Scientist: The target is a transposase, or possibly one domain of it, and the binder is an antibody Fv.

Target sequence: MRLTDLLQLIDDLNLNTSFYLKIVGKTMPWGKLTLAGEKCLLYPGQKALTKKKIVKLVGKMHGRGIPLIAVVAEKEYPLFGLQIVEGECKAILL

Starting design: VH: EVQLVQSGAEVKKPGSSVKVSCKASGYTFTDYNISWVRQAPGQGLEWMGEIDIEDDINYYAQKFQGRVTITADESTSTAYMELSSLRSEDTAVYYCARTDGLDSPLDYWGQGTLVTVSS VL: NFMLTQPHSVSESPGKTVTISCTRSSGSIGSRNVQWYQQRPGSAPTTVIYRNNQRPSGVPDRFSGSIDSSSNSASLTISGLKTEDEADYYCQSLDDRTSSLVFGGGTKLTVL

Computed backbone of the complex, before any changes:
Amino acid sequence: MRLTDLLQLIDDLNLNTSFYLKIVGKTMPWGKLTLAGEKCLLYPGQKALTKKKIVKLVGKMHGRGIPLIAVVAEKEYPLFGLQIVEGECKAILL
Amino acid sequence: EVQLVQSGAEVKKPGSSVKVSCKASGYTFTDYNISWVRQAPGQGLEWMGEIDIEDDINYYAQKFQGRVTITADESTSTAYMELSSLRSEDTAVYYCARTDGLDSPLDYWGQGTLVTVSS
Amino acid sequence: NFMLTQPHSVSESPGKTVTISCTRSSGSIGSRNVQWYQQRPGSAPTTVIYRNNQRPSGVPDRFSGSIDSSSNSASLTISGLKTEDEADYYCQSLDDRTSSLVFGGGTKLTVL
């Protein structure tokens, strides 16, 4: 999925929604965003990014049609969708 | 007055890593980005990447992605650039520089750090 | 990334005017700011022009910058050349597609 796809999927979520990465069966907080070449690299961290923070970060970016790629243990994993966890104000990228 | 003071020159063997420090003073460290630029002997300037310290966003040139890691320590007002899997063509002077963002100038530069990679 | 092409070297006599070109290979030169840096031998670069045509404090008004959409280029013009202007000059702009800074190849200015 691309960054623009993510932005459309989260448009109606609460600003306090926390974001996670689910990679190889493990759910981890999405903590960091890195831009390299034509890729948007998503790293796990200790504190999950909120929608509010993500919208702020995107406002600083110059291109939005770039693919989202999770990086876990120095390996790249493409991301295909979003799962909303109702009642917990959480969303999971997978 | 704004100053960026870099760590001293290093001599490295191929296949090793180097970590260059850049200590900032004279301004609020988190208000600006730190960019890293290198210059091989007799060559031009080559951008490696940048960190937005306030928002913790990294930008890397595609050429260096996977080999370069740019970090910052707010408690010491120090940025770092680590380049791994060193080759002889990585021999260069490495500069840190301050900027307000990617579309803004590199307004203050460190003195440069010579990294020599030789067998 | 796009490329920024500069002449490899230029030379001119003291008191004369020199123009250093910076041509962008793809996309519009006007889409992002062009910065210009001066680097004297053995020293770090310093900004001489930013945001296409602005001078930082302390840079003489004989330095000027311009953009030409028809040639897709930026220019650094130095009038009233002094021997102290002898340096390497680099243009720089942002490639939006890759979120990457691009430097021109540099121009060695010799003041004879």
């Amino acid at each position: 999925m691309r960054l623009t796809d993510l932005l459309q999927l989260i448009d109606d979520l609460n600003l306090n929604t926390s974001f996670y990465l689910k990679i190889v069966g493990k759910t981890m907080p999405w903590g960091k965003l890195t831009l390299a070449g034509e890729k948007c690299l998503l790293y796990p961290g200790q504190k999950a990014l909120t929608k509010k923070k993500i919208v702020k970060l995107v406002g600083k970016m110059h291109g939005r049609g770039i693919p989202l790629i999770a990086v876990v243990a120095e390996k790249e994993y493409p991301l295909f969708g979003l799962q909303i966890v109702e009642g917990e104000c959480k969303a999971i990228l997978l | 007055e704004v100053q960026l003071v870099q760590s001293g020159a290093e001599v490295k063997k191929p296949g090793s890593s180097v970590k260059v420090s850049c200590k900032a003073s004279g301004y609020t460290f988190t208000d600006y980005n730190i960019s890293w630029v290198r210059q091989a002997p007799g060559q031009g300037l080559e951008w490696m990447g940048e960190i937005d310290i306030e928002d913790d966003i990294n930008y890397y040139a595609q050429k260096f992605q996977g080999r370069v890691t740019i970090t910052a320590d707010e408690s010491t007002s120090t940025a770092y650039m680590e380049l791994s899997s060193l080759r002889s063509e990585d021999t260069a002077v490495y500069y840190c520089a301050r900027t307000d963002g990617l579309d803004s100038p590199l307004d203050y530069w460190g003195q440069g750090t010579l990294v020599t990679v030789s067998s | 990334n796009f490329m920024l092409t500069q002449p490899h070297s230029v030379s001119e006599s003291p008191g004369k005017t020199v123009t250093i070109s910076c041509t962008r290979s793809s996309g519009s030169i006007g889409s992002r700011n062009v910065q210009w840096y001066q680097q004297r031998p053995g020293s770090a670069p310093t900004t001489v022009i930013y945001r296409n045509n602005q001078r930082p404090s302390g840079v003489p008004d004989r330095f000027s910058g311009s953009i030409d959409s028809s040639s897709n280029s930026a220019s650094l013009t130095i009038s009233g050349l002094k021997t102290e202007d002898e340096a390497d000059y680099y243009c720089q702009s942002l490639d939006d597609r890759t979120s990457s800074l691009v430097f021109g190849g540099g121009t060695k200015l010799t003041v004879l």

What does the site look like?

Colleague: A helix presents Lys53, Lys56, Leu57 and Lys60, and a strand runs from Lys32 to Ala36. Loops contribute Gly37, Glu38, His62 and Gly63. Unprefixed residues are the target's, while H: and L: mark the antibody's heavy and light chains, each numbered sequentially. All structures and outcomes here are computed estimates, which only experiments could confirm.

Scientist: Take H:Asn58 to Leu, in CDR-H2. The asparagine hydrogen-bonds to Lys32, rests against it and Thr34, and pairs backbones with Leu35.

Colleague: That is predicted to be severely damaging, so the starting design remains the current lead. No reliable pose emerges. This version of the interface may depend on the polar link to Lys32.

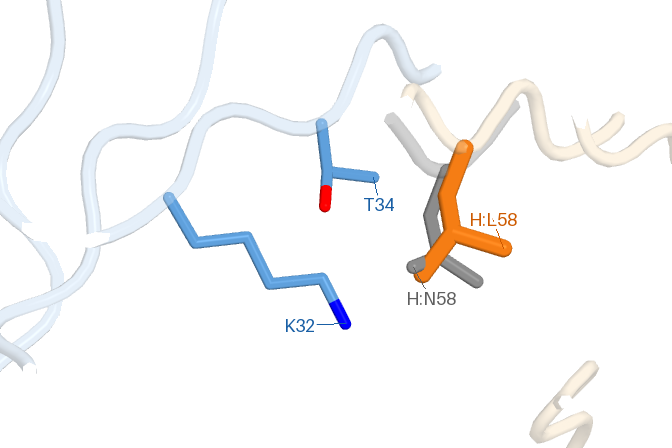
H:Asn58 to Leu beside Lys32 and Thr34, with the old side chain gray, the new one orange and target residues blue. Throughout, dashed lines are the polar contacts of just the one model drawn; only those that persist from model to model count as bonds in the text.

Scientist: In CDR-L1, L:Arg32 lies against His62 and hydrogen-bonds to it. What about L:Arg32 to Leu?

Colleague: It is predicted to be tolerated, without displacing the current lead. Leucine only grazes His62, but new hydrogen bonds may compensate: L:Asp96 to the Gly63 backbone, and L:Ser99 to the His62 backbone.

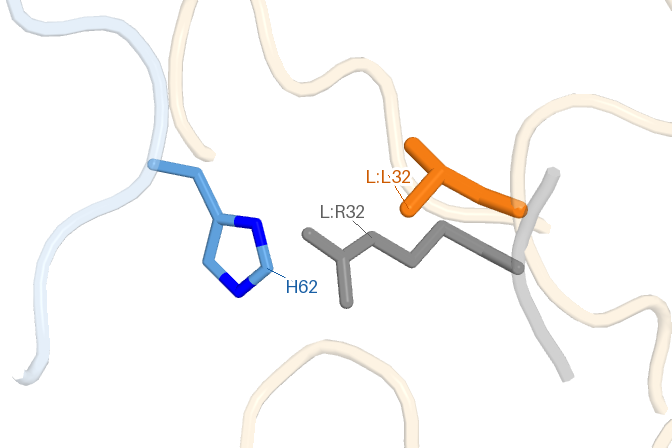
L:Arg32 to Leu next to His62.

Scientist: And H:Asp56 to Tyr? This CDR-H2 aspartate meets Lys32 through a salt bridge and a backbone hydrogen bond.

Colleague: The variant is far inferior by the score and cannot be placed with confidence. Losing the charge that complements Lys32 is a likely cause.

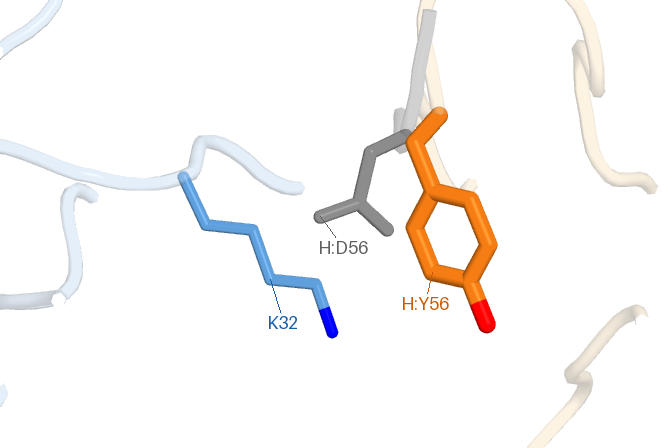
H:Asp56 to Tyr next to Lys32.

Scientist: H:Asn58 to Gly removes the side chain touching Lys32 and Thr34. What follows?

Colleague: The edit is predicted to be very damaging, and the pose is uncertain. Glycine offers Thr34 little surface, and its flexibility may loosen the backbone pairing with Leu35.

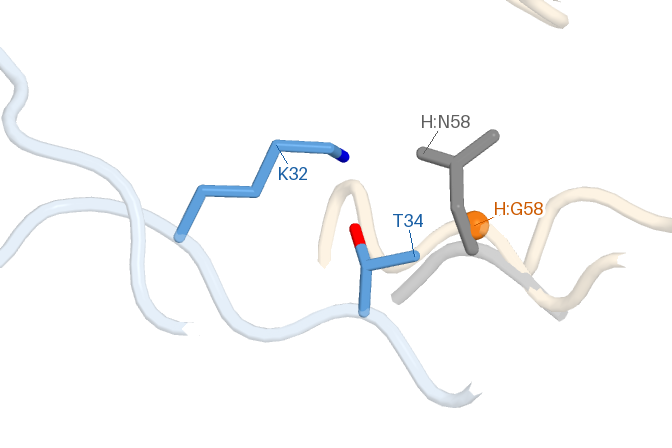
H:Asn58 to Gly, overlaid on the earlier design's pose, with Lys32 and Thr34.

Scientist: In CDR-L3, L:Thr98 sits against Gly37. How does L:Thr98 to Tyr fare?

Colleague: It is inferior by the score. There is no dependable pose to inspect, but the ring may be too bulky for that turn.

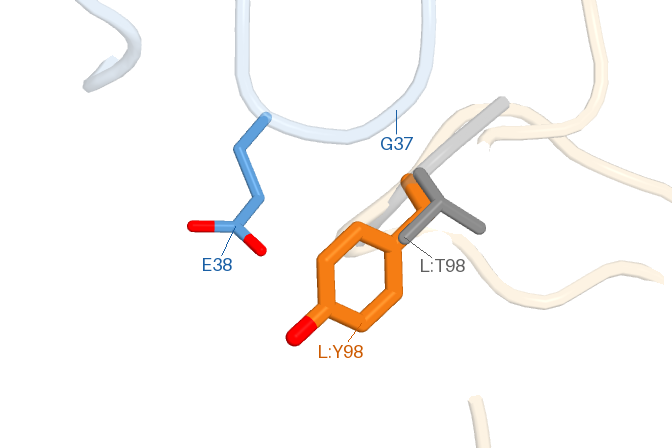
L:Thr98 to Tyr near Gly37 and Glu38.

Scientist: Its neighbor L:Ser99 touches Leu35. What about L:Ser99 to Asn?

Colleague: That is predicted to be advantageous, and the variant becomes the current lead. Asparagine still touches Leu35 and hydrogen-bonds to the backbone of His62 and Gly63. Elsewhere, H:Leu102 in CDR-H3 meets His62, and L:Asp96 pairs backbones with Gly63. The amide seems to have the reach to secure this loop.

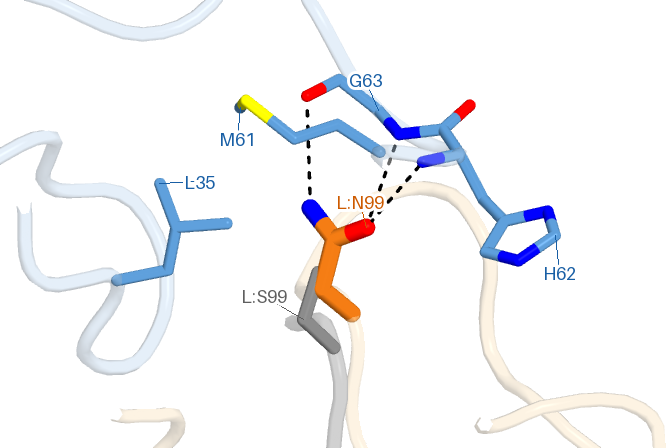
L:Ser99 to Asn with Leu35, Met61, His62 and Gly63.

Scientist: Then L:Asn99 to Leu, replacing that amide between Leu35 and the loop backbone?

Colleague: By the score it is far inferior, and no trustworthy pose results. Leucine is similar in size, but its side chain cannot hydrogen-bond, so polarity probably matters here.

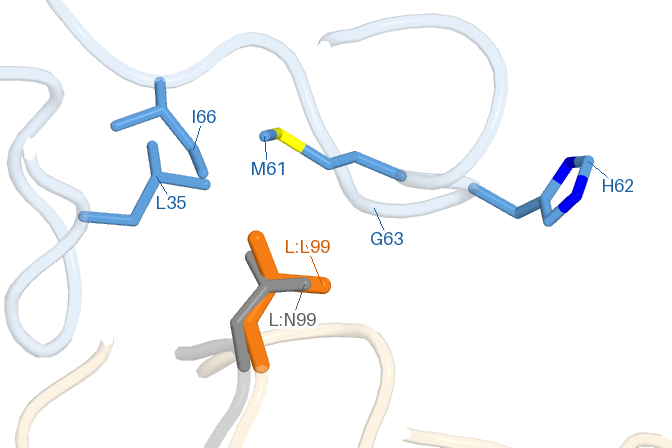
L:Asn99 to Leu among Leu35, Met61, His62, Gly63 and Ile66.

Scientist: Back in CDR-H2, H:Ile57 contacts the target's Leu57 and Lys60. What does H:Ile57 to Leu do?

Colleague: This variant is far superior by the score and becomes the current lead, with L:Asn99 retained. The new leucine nestles against the target's Leu33 and Leu57. Around it, H:Asp52 settles against Lys60, H:Asp55 gains a backbone hydrogen bond to Lys53, and H:Tyr59 bonds to the Lys60 backbone. Moving the branch point outward plausibly lets the side chain span strand and helix, seating the whole loop better.

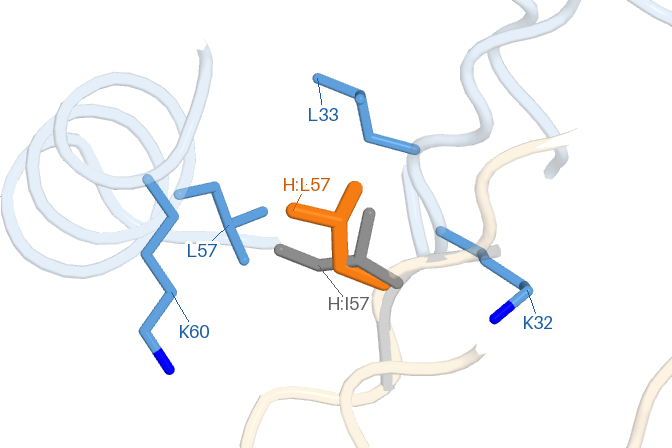
H:Ile57 to Leu with the target's Lys32, Leu33, Leu57 and Lys60.

Scientist: How about H:Asp56 to Trp, at the aspartate paired with Lys32?

Colleague: It is predicted to be damaging. Tryptophan merely brushes Lys32 and Leu33, and the salt bridge and backbone hydrogen bond disappear. As with tyrosine, aromatic surface apparently cannot replace the charge.

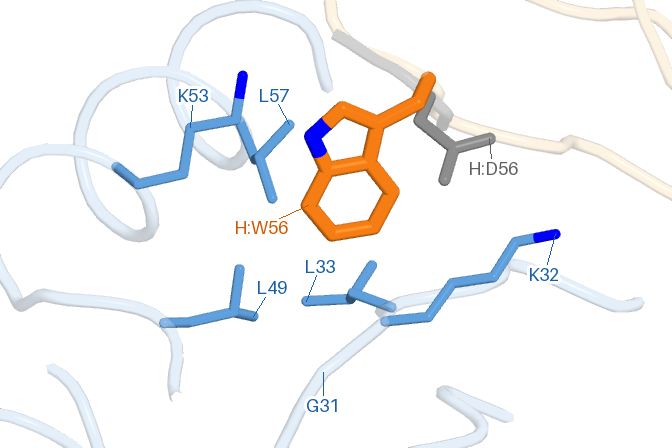
H:Asp56 to Trp near the target's Lys32, Leu33, Lys53 and Leu57.

Scientist: And L:Asn99 to Tyr, where the asparagine touches Leu35 and bonds to His62 and Gly63?

Colleague: That edit is predicted to be highly damaging, leaving the binding pose unresolved. A large ring probably cannot reproduce the compact amide's bonding geometry.

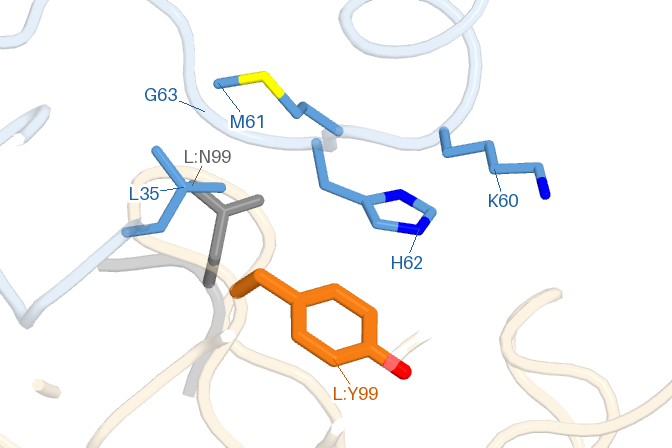
L:Asn99 to Tyr, overlaid on the earlier design's pose, with Leu35 and Lys60 through Gly63.

Scientist: L:Arg32 still leans on His62 and bonds to it. What does L:Arg32 to Leu do in the current lead?

Colleague: Again it is about level by the score, and arginine stays. Leucine hardly reaches His62, which suggests that the arginine's contact contributes little.

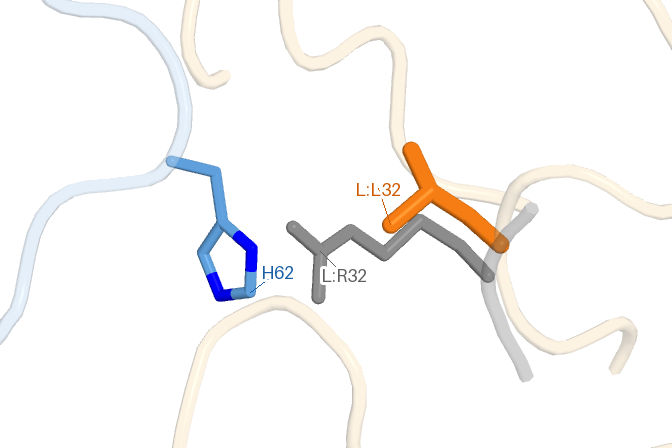
L:Arg32 to Leu beside His62.

Scientist: H:Asp52, in CDR-H2, lies against Lys60 and forms a salt bridge with it. What about H:Asp52 to Gln?

Colleague: The variant is inferior by the score. Glutamine still touches Lys60, but the salt bridge goes, as does the one from H:Glu54 to that lysine. These acids seem to hold Lys60 cooperatively.

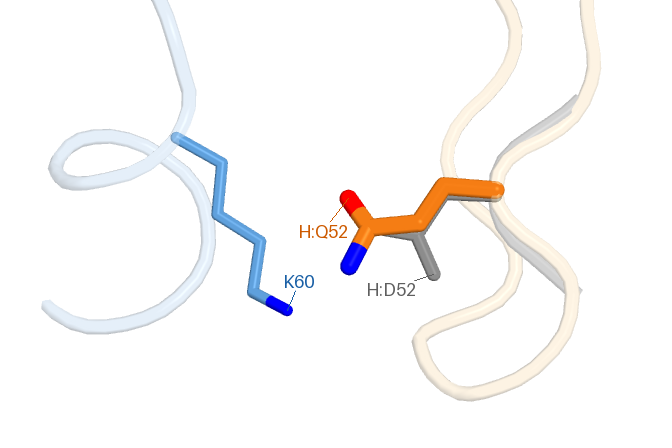
H:Asp52 to Gln beside Lys60.

Scientist: Consider H:Asn58 to Tyr. The asparagine bonds to Lys32, touches Thr34 and pairs with the Leu35 backbone.

Colleague: It is predicted to be damaging. Tyrosine keeps the backbone pairing and lies against Lys32 and Thr34, without the hydrogen bond to Lys32. H:Asp56 also loses its bonds to Lys32, and H:Tyr59 its bond to Lys60, so the ring probably disturbs its neighbors.

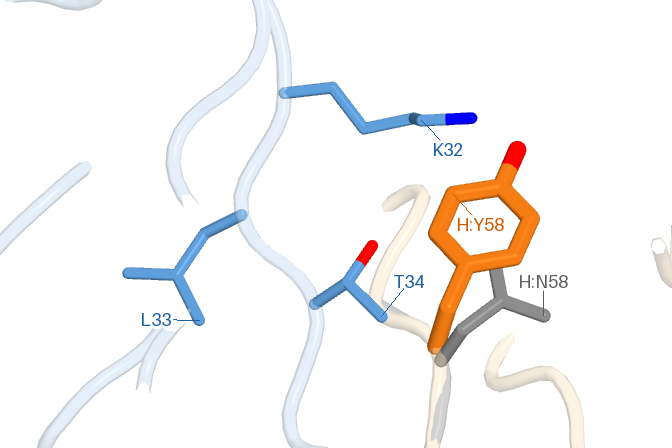
H:Asn58 to Tyr with Lys32, Leu33 and Thr34.

Scientist: What happens with L:Thr98 to Ser, at the Gly37 contact?

Colleague: It is predicted to be tolerated, though it isn't carried forward. Serine touches Gly37 too, so threonine's methyl group appears dispensable.

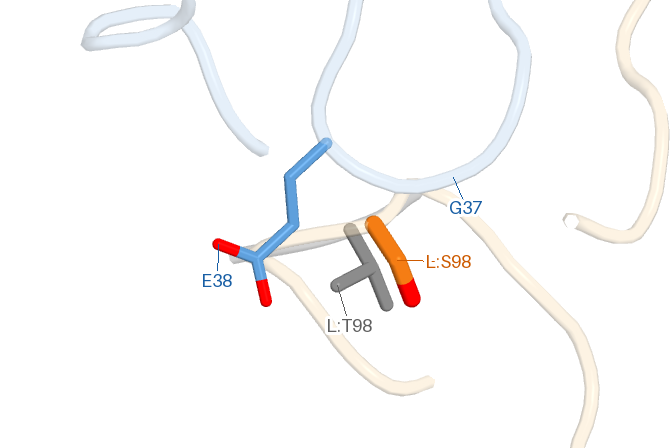
L:Thr98 to Ser near Gly37 and Glu38.

Scientist: L:Asn99 to Gln lengthens the side chain that contacts Leu35, His62 and Gly63. How does it compare?

Colleague: It is inferior by the score. Glutamine rests on His62 and bonds to its backbone, but gives up Leu35 and Gly63. L:Asp96 also loses its bond to Gly63, and H:Tyr60 its contact with Ala36. The extra methylene likely pushes the amide out of register.

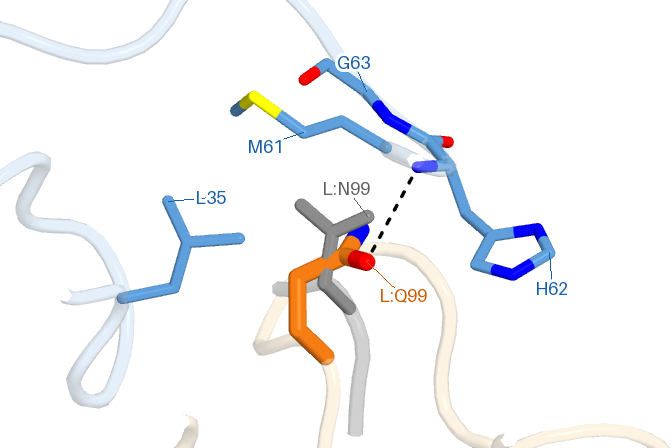
L:Asn99 to Gln with Leu35, Met61, His62 and Gly63.

Scientist: And L:Thr98 to Leu, where threonine touches Gly37?

Colleague: That is predicted to be advantageous, and it joins L:Asn99 and H:Leu57 in the current lead. Leucine covers Glu38 as well as Gly37. It may offer more reach than serine or threonine without tyrosine's rigid bulk.

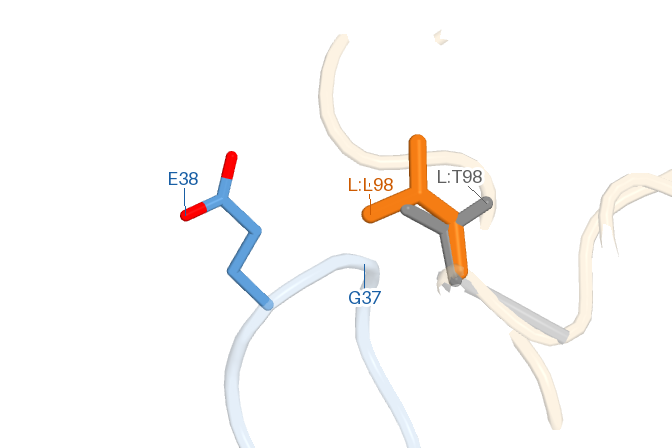
L:Thr98 to Leu near Gly37 and Glu38.

Scientist: H:Asn58 still engages Lys32, Thr34 and Leu35. What does H:Asn58 to Leu do in this background?

Colleague: Here it is predicted to be tolerated, although asparagine stays. Leucine preserves the Thr34 contact and Leu35 pairing. The hydrogen bond to Lys32 goes, along with backbone bonds from H:Asp55 to Lys53 and H:Asp56 to Lys32. These contacts don't explain the contrast with the starting design, but the accumulated edits may provide enough support to absorb the loss.

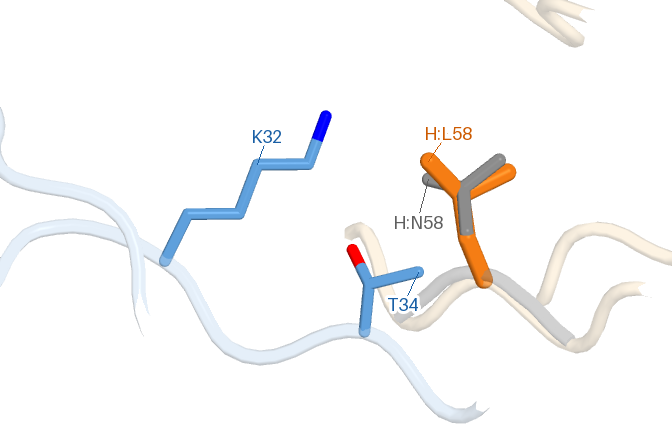
H:Asn58 to Leu beside Lys32 and Thr34.

Scientist: L:Asp96, in CDR-L3, touches His62 and pairs backbones with Gly63. What about L:Asp96 to Pro?

Colleague: It is roughly unchanged by the score, so the current lead stands. Proline keeps those contacts, presumably bonding through its carbonyl, so the acid seems unnecessary.

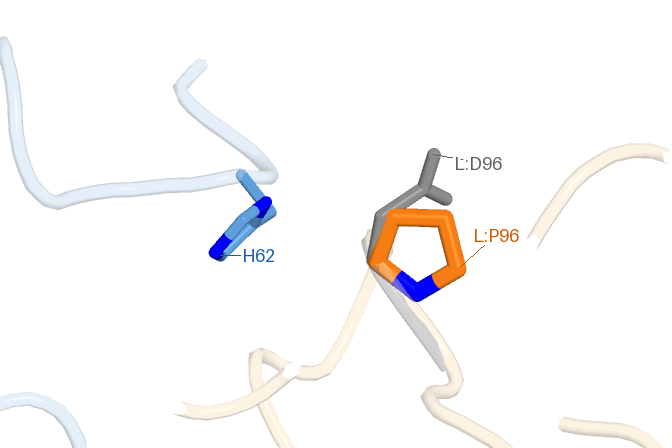
L:Asp96 to Pro beside His62.

Scientist: Which design comes out best overall?

Colleague: The one combining H:Ile57 to Leu, L:Thr98 to Leu and L:Ser99 to Asn. It is far superior to the start by the score, and its interface is confidently predicted.

Final design: VH: EVQLVQSGAEVKKPGSSVKVSCKASGYTFTDYNISWVRQAPGQGLEWMGEIDIEDDLNYYAQKFQGRVTITADESTSTAYMELSSLRSEDTAVYYCARTDGLDSPLDYWGQGTLVTVSS VL: NFMLTQPHSVSESPGKTVTISCTRSSGSIGSRNVQWYQQRPGSAPTTVIYRNNQRPSGVPDRFSGSIDSSSNSASLTISGLKTEDEADYYCQSLDDRLNSLVFGGGTKLTVL

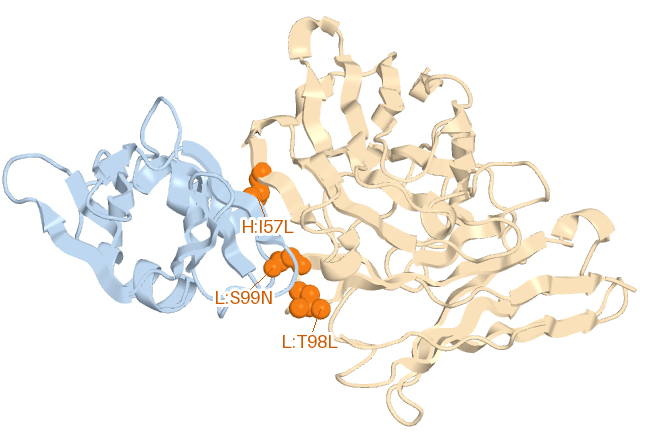
The whole final complex, with the target pale blue, the binder pale orange and side chains that differ from the start as orange spheres.

Scientist: So what does this target want from a binder?

Colleague: The predictions favor an acidic CDR-H2 facing the lysines: H:Asp52, H:Glu54 and H:Asp55 toward the helix, and H:Asp56 toward Lys32. Beside them, H:Leu57 supplies nonpolar contact with the target's Leu33 and Leu57, while H:Asn58 and the framework residue H:Tyr60 pair with the strand's backbone. In CDR-L3, they favor L:Leu98 over Gly37 and Glu38, and the short amide of L:Asn99 against the backbone of His62 and Gly63. L:Arg32 and L:Asp96 look more permissive.

They disfavor neutral replacements for H:Asp52 or H:Asp56, glycine or tyrosine at H:58, tyrosine at L:98, and nonpolar or longer side chains at L:99. Leucine at H:58 is risky, since its predicted effect depends on the rest of the interface.